Client: The target is the heme-degrading monooxygenase HmoA from Streptomycetaceae: MVLEIAAMEIRAGAEDEFTAAYAEVRRSVLTHPGVHEIRLVRGVESTSRFMLLVEWEDVSTHEKFRQSEQFQTWRWTLAPYLAAPSQGEHYRDV

My starting minibinder is: EEFDFDRLSPREARRVLRQMRRERPQYFGLLYYDDDDWEFPSDEELTEADGERFLRKIRKFREAARQSPARRRAYRLFLRDLEETVREVRRQ

Folding the sequences together gives this model.
């Protein structure tokens, strides 16, 4: 199991629309083999800052997802809401 | 009224692609990836064929926008950014 964490800065004023877009594409990603959980959390202090948390079976599962139509749908649907680039990193329990 | 990106020539599309890639990095990957292409050229290596590929990707986005309100809203935001970039390129 690996945890992907990505910070997402959203255009001011577009946060609610982003959340709705996320909810729509989340359903599709959850059907991909090896995706265990997806969470999106919103900053309390910085209300335009979000954190995406994705639990993958392993890194190779995430690599296969990056080659999928689901990933293209995810990126095209969500990227326009971003105010800045977003990058994810992978973590394991210690 | 929707910005008509289909009127961009492949040469102008190449210039717009270069500008967008530098100024709007949130679209990184979307502008270059397709089914078989995991490598992308440097700014200096962009060709008119890359401009045409860019236009094809935008057409795919337009078609997908018909499938849901979320995709339609995302497409409209993208078109706004695209139109702004075209104006900037034309001022150069």
């Amino acid at each position: 199991m690996v945890l992907e964490i990505a910070a997402m800065e959203i255009r001011a004023g577009a946060e609610d629309e982003f959340t709705a877009a996320y909810a729509e594409v989340r359903r599709s990603v959850l059907t991909h083999p090896g995706v265990h959980e997806i969470r999106l959390v919103r900053g309390v202090e910085s209300t335009s800052r979000f954190m995406l948390l994705v639990e993958w079976e392993d890194v190779s599962t995430h690599e296969k997802f990056r080659q999928s139509e689901q990933f293209q749908t995810w990126r095209w649907t969500l990227a326009p809401y971003l105010a800045a680039p977003s990058q994810g990193e992978h973590y394991r329990d210690v | 009224e929707e910005f008509d990106f289909d009127r961009l020539s492949p040469r102008e599309a190449r210039r717009v692609l270069r500008q967008m890639r530098r100024e709007r990095p949130q679209y990184f990957g979307l502008l270059y990836y397709d089914d078989d292409d995991w490598e992308f050229p440097s700014d200096e290596e962009l060709t008119e064929a890359d401009g045409e590929r860019f236009l094809r990707k935008i057409r795919k986005f337009r078609e997908a926008a018909r499938q849901s309100p979320a995709r339609r809203r995302a497409y409209r935001l993208f078109l706004r950014d695209l139109e702004e970039t075209v104006r900037e390129v034309r001022r150069q």

Where do they meet?

Consultant: The site centers on the target's helical stretch from F71 to Y81 and the following loop through P85. Target W76 and P80 offer nonpolar surfaces, with charged R11, E24 and R66 around them. The binder uses its second, third and fourth helices. Every structure here, and every gain, loss or neutral effect, is a computational estimate rather than a measurement.

Client: What does Y27L/L30A do in the binder's second helix?

Consultant: It is predicted to stabilize the complex, and this variant becomes the best design so far. L27 keeps the tyrosine's contact with target P80 but leaves A79. A30 still lies against target R75 and W76 and adds a backbone hydrogen bond to W76. Smaller side chains may let the helix settle closer, though this pair cannot separate their contributions.

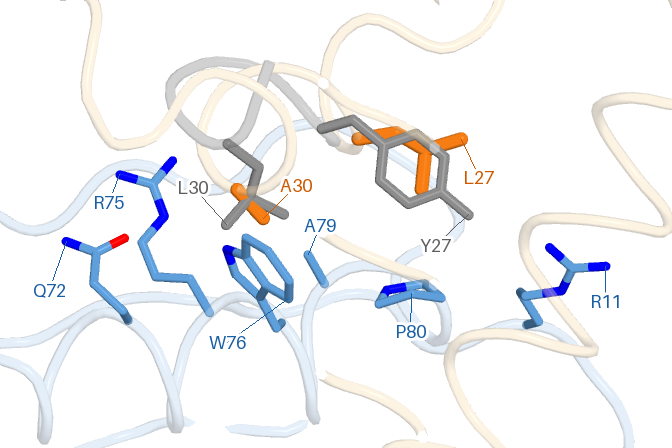
Y27L/L30A near target R75, W76, A79 and P80, with old side chains gray, new ones orange and target residues blue. Throughout, dashed lines are the polar contacts of just the one model drawn; the text follows the consensus of the predictions, so the two can differ.

Client: What about L27K on top of that?

Consultant: Predicted binding is much weaker, so leucine stays. No reliable pose emerges to show new contacts. Plausibly, a charged lysine is a poor partner for the nonpolar ring of target P80, especially with positive R11 nearby.

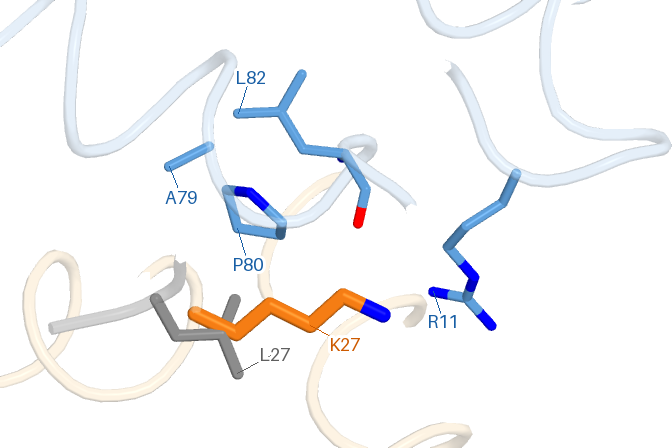
L27K beside target R11, A79, P80 and L82.

Client: And Y33N, in the loop after that helix?

Consultant: Computed binding goes up, and N33 is carried forward. The tyrosine rests on target Q72 and W76, whereas asparagine only grazes R66 and Q72. Meanwhile binder A30 and F78 gain contact with target P80, and Q26 with A83, although some contacts with R75 and T73 go. Removing the ring may allow better seating elsewhere.

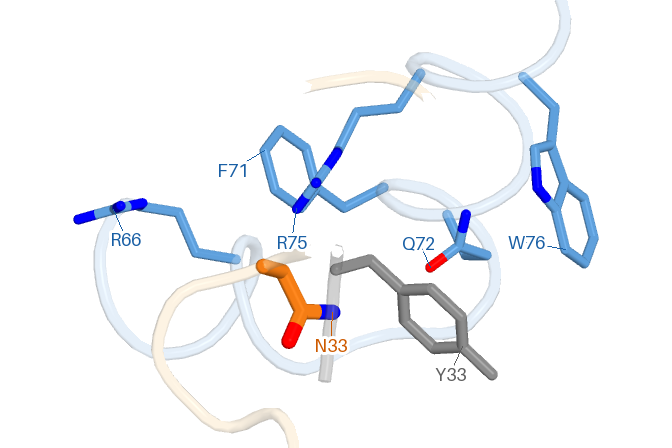
Y33N with target R66, F71, Q72, R75 and W76.

Client: How does D36I/R71L fare?

Consultant: Predicted binding is stronger, making this the best design so far. In the fourth helix, binder R71 by now only brushes target T73, W76 and T77, while leucine nestles against all three. Loop position 36 has no lasting contact either way. The closer fit at 71 is a possible cause, but neither edit is isolated.

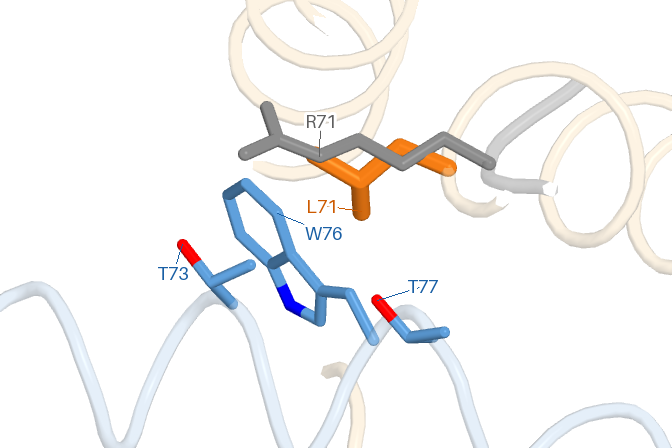
R71L against target T73, W76 and T77.

Client: What happens with E39Q/A74N?

Consultant: The pair is predicted to destabilize the complex severely and is dropped. There is no trustworthy pose. Binder E39 has no regular target partner, but A74 sits against target T77 and P80, so I suspect that a larger, polar asparagine fits badly there.

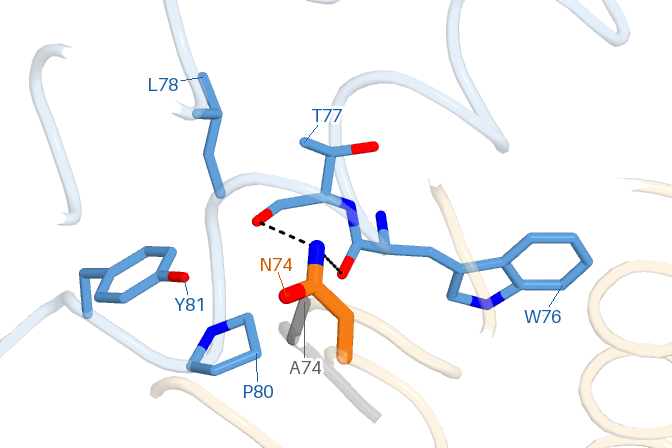
A74N among target W76, T77, P80 and Y81.

Client: And D37E/L71F?

Consultant: Computed binding goes down sharply, so neither edit is kept. Phenylalanine touches the same target T73, W76 and T77 as leucine, but binder A64 loses its contact with W76. The ring may crowd that spot. Loop position 37 stays off the target, though an indirect effect is possible.

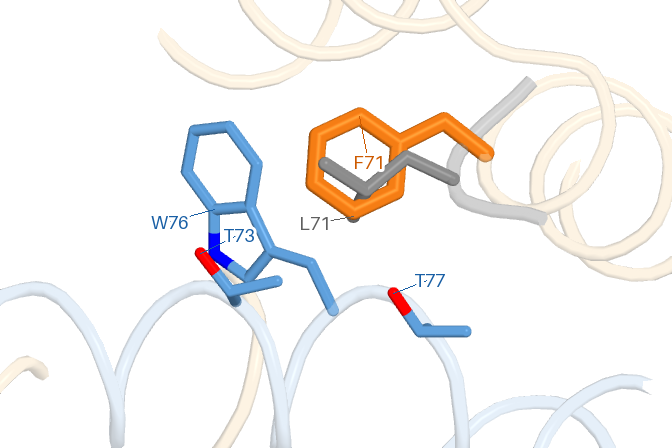
L71F next to target T73, W76 and T77.

Client: Suppose L27Y restores the original tyrosine.

Consultant: Predicted binding is weaker, and L27 remains. Tyrosine reaches target A79 as well as P80, but the pose shifts and binder R24 comes near target R11, pairing two positive charges. This supports leucine in its own right: touching more residues need not mean fitting better.

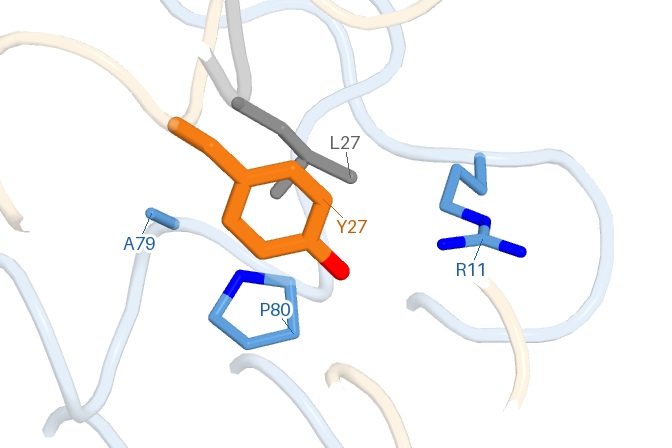
L27Y near target R11, A79 and P80.

Client: What about P25L/L77I?

Consultant: This variant is predicted to destabilize the complex and is set aside. Binder position 25 meets target P85 with either residue. L77 spans target R11, P80 and Y81, while isoleucine misses R11, and binder Q26 also leaves target A84. Branching nearer the backbone may cost reach at 77, but losing the proline could matter too.

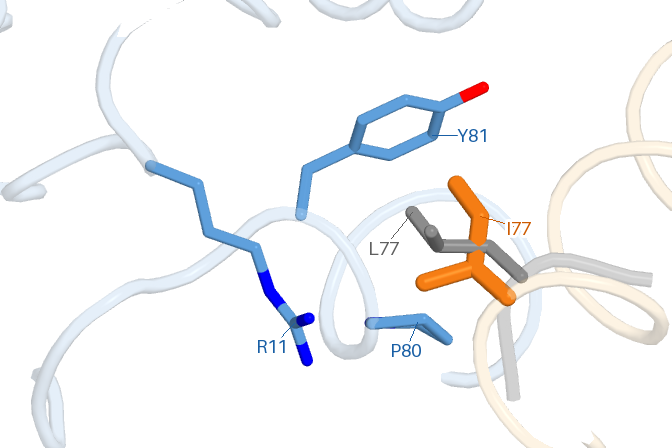
L77I with target R11, P80 and Y81.

Client: Does F40M change anything?

Consultant: Computed binding is essentially unchanged, so F40 stays. Neither side chain at this binder loop position makes steady contact with the target.

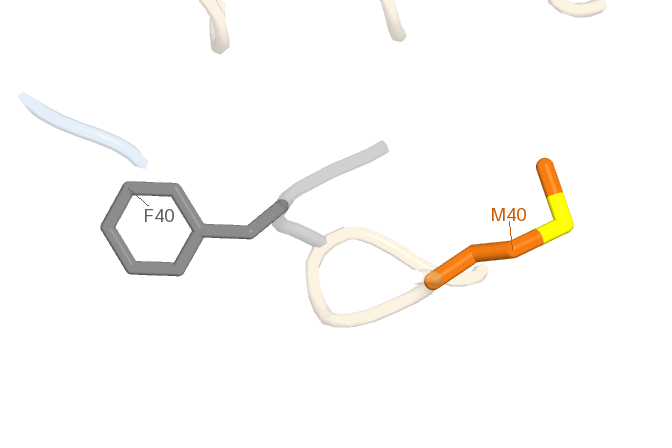
F40M, with the old binder laid onto the new pose and no target residue close enough to draw.

Client: And A70D, in the fourth helix?

Consultant: Predicted binding is far weaker, and alanine is retained. A70 touches target E24 and hydrogen-bonds to it through the backbone. Aspartate still touches E24 but lacks that bond and puts one negative charge beside another. Repulsion is the likely explanation.

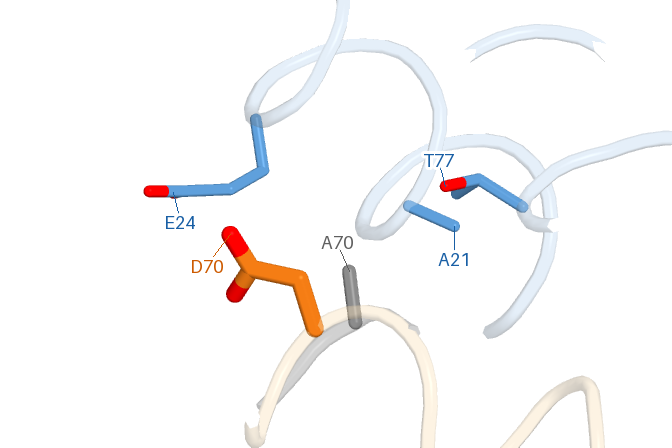
A70D beside target A21, E24 and T77.

Client: What about a polar residue in the loop, F40Q?

Consultant: Predicted binding holds about level, and the edit is not adopted. Glutamine finds no lasting target partner either, so this position seems to tolerate quite different chemistry.

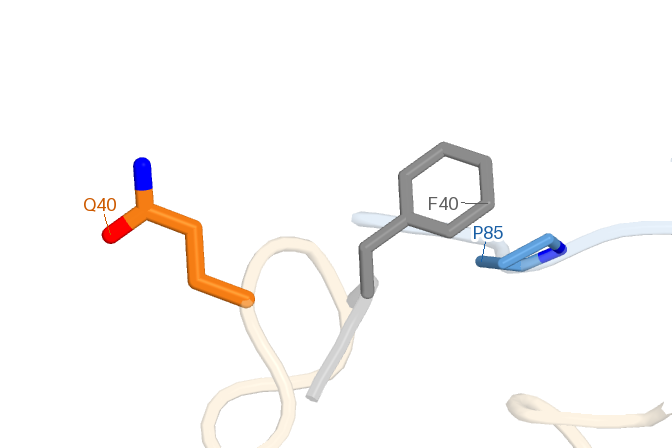
F40Q with target P85.

Client: How does F61G/L71N come out?

Consultant: Computed binding goes down steeply, and both edits are discarded. From the third helix, F61 covers target W76 and P80, and glycine gives up both. N71 exchanges leucine's packing for a hydrogen bond to target T77. The pose moves, and binder A64 leaves W76. Lost nonpolar cover probably hurts, and glycine may also loosen the helix, but the edits' shares are unknown.

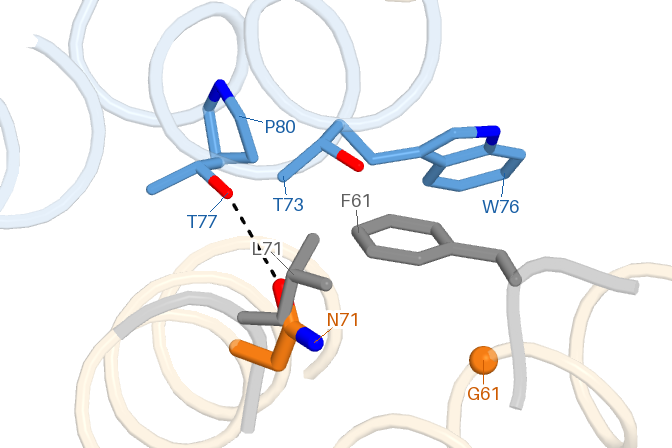
F61G/L71N around target T73, W76, T77 and P80.

Client: And L71F alone?

Consultant: It is predicted to destabilize the complex, so L71 stays. The ring again meets target T73, W76 and T77, while binder Q26 loses a hydrogen bond to the backbone of target L82. Extra bulk may disturb the seating. The loss is smaller than with D37E/L71F, suggesting that D37E contributes there.

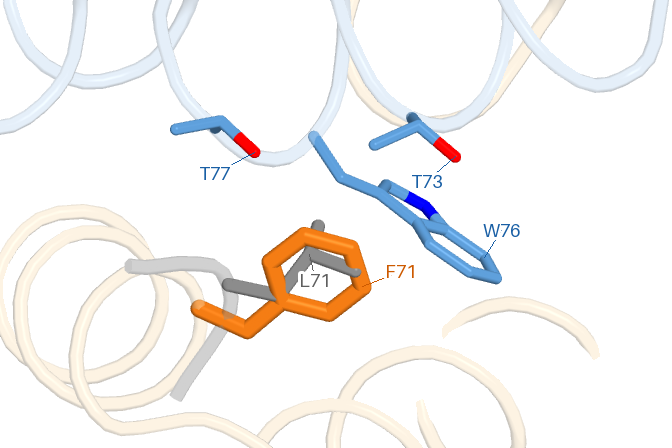
L71F against target T73, W76 and T77.

Client: What does L27R/L77V do?

Consultant: Predicted binding is weaker, and the pair is left out. R27 hydrogen-bonds to the backbone of target L82, but leaves P80 and brings positive charge near R11. V77 keeps target P80 while losing R11 and Y81. Repulsion, shorter reach or both could be responsible.

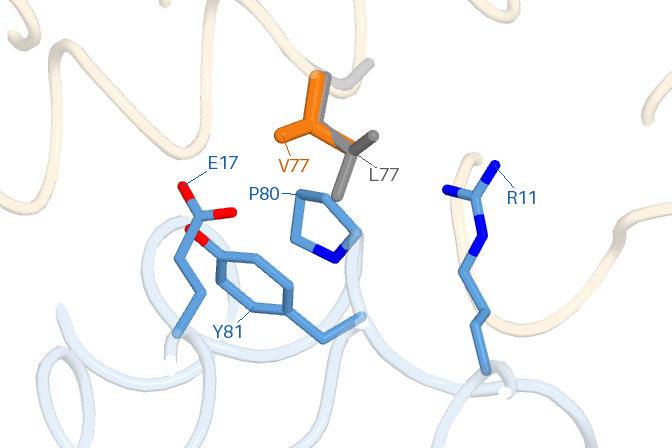
L77V near target R11, P80 and Y81.

Client: And L71Q?

Consultant: Computed binding hardly moves, and leucine is kept. Glutamine retains only target T77 of leucine's partners, while binder N33 picks up target R75. So position 71 need not be hydrophobic, and leucine's packing may not be the whole reason for the D36I/R71L gain. A neutral, medium-sized side chain may be enough.

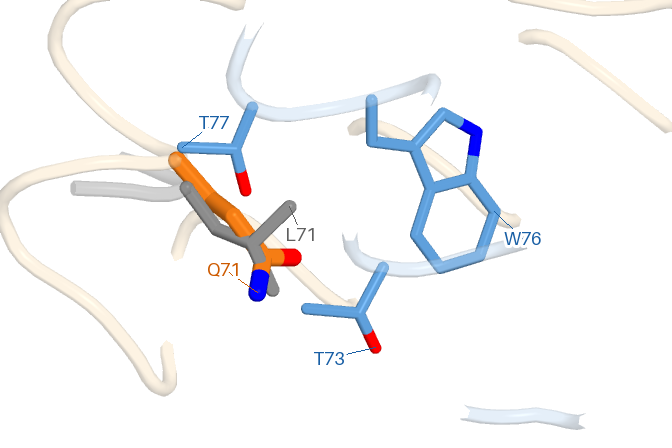
L71Q with target T73, W76 and T77.

Client: What about S42P, in the binder's long loop?

Consultant: It is predicted to stabilize the complex, giving a new best design so far. Neither residue has steady contact with the target, so contacts don't explain this. Proline might stiffen the loop, but that is conjecture.

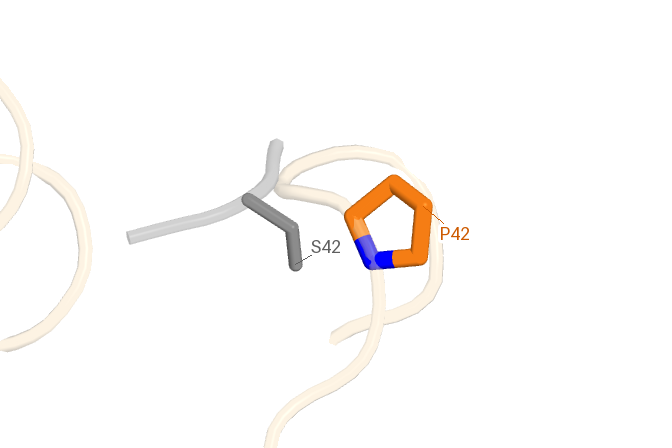
S42P, with the old binder laid onto the new pose and no target residue near enough to show.

Client: And E1D/F28V?

Consultant: Predicted binding is about the same, and neither is carried forward. Both positions, at the binder's N-terminus and in its second helix, lack consistent target contacts. Binder Q26 loses a hydrogen bond to target A83, and N33 and D35 lose contacts with R66, apparently at little cost.

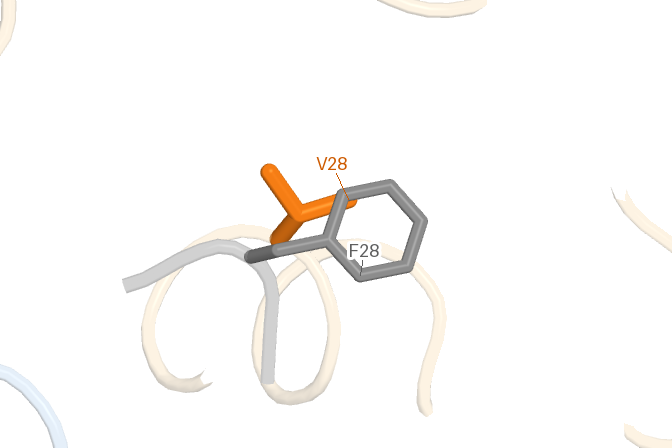
F28V, with no target residue close enough to draw.

Client: How about A70V?

Consultant: Computed binding stays roughly level, so A70 remains. Valine touches target A21 as well as E24, but binder R73 loses its salt bridge to E24, and the backbone hydrogen bond from binder A30 switches from target W76 to Q72. These changes may cancel. It also suggests that aspartate's problem here is charge more than size.

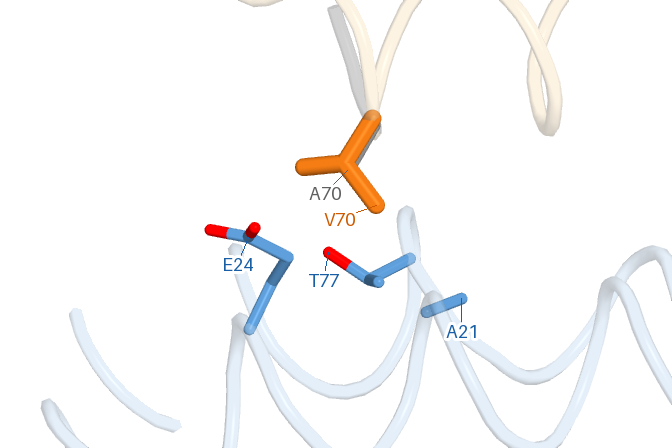
A70V beside target A21, E24 and T77.

Client: And Y32F?

Consultant: Computed binding goes down, and tyrosine stays. In the loop, Y32 makes a backbone hydrogen bond to target R75, while F32 has no stable contact. Hydrogen bonds from binder Q26 to target A83 and from A30 to W76 also vanish, despite new contacts elsewhere. The edit removes only a side-chain hydroxyl, so the effect is presumably indirect, perhaps through loop shape.

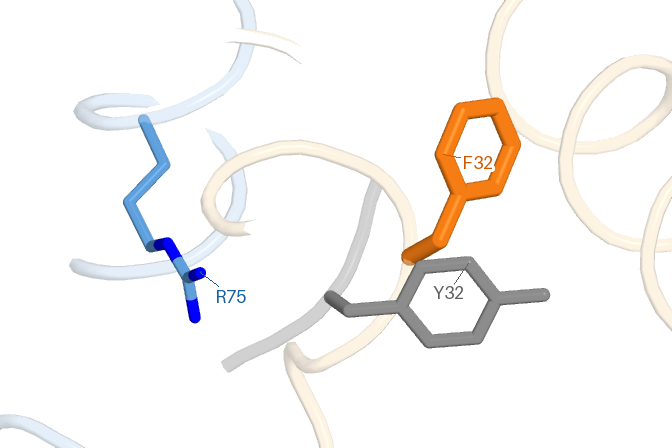
Y32F near target R75.

Client: Which design is best overall?

Consultant: The one carrying Y27L/L30A/Y33N/D36I/S42P/R71L. Its predicted binding is much stronger than the starting design's, and its modelled interface is confident.

Its sequence is: EEFDFDRLSPREARRVLRQMRRERPQLFGALYNDDIDWEFPPDEELTEADGERFLRKIRKFREAARQSPALRRAYRLFLRDLEETVREVRRQ

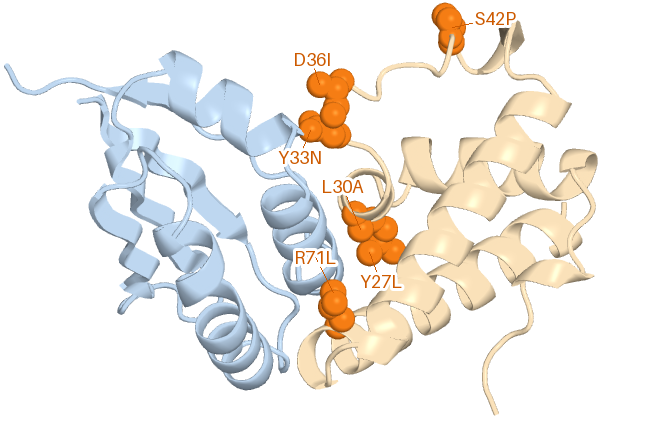
The whole final complex, with the target pale blue, the binder pale orange and side chains that differ from the start as orange spheres.

Client: So what does this target want from a binder?

Consultant: The predictions favor compact, mostly nonpolar cover over target W76, T77 and P80. On the binder, that means leucine at 27, phenylalanine at 61, alanines at 30 and 74, and L77 reaching target R11 and Y81. Apart from 27, those preferences rest on paired edits. Position 71 suits leucine or glutamine, and 70 a small, uncharged residue.

Around that core, the favored design has hydrogen bonds from binder Q26 to the backbone of target L82 and A83, and from the binder backbone at 29, 30 and 32 to target R75 and W76. Salt bridges join binder D35 to target R66, R73 to E24, and D81 to R11. In the binder's loop, the predictions favor Y32, N33 and P42, while position 40 is permissive.

They argue against positive charge at binder 27, near target R11, negative charge at 70, beside target E24, and aromatic bulk at 27, 33 or 71. An added contact or hydrogen bond is not enough if the fit around it suffers.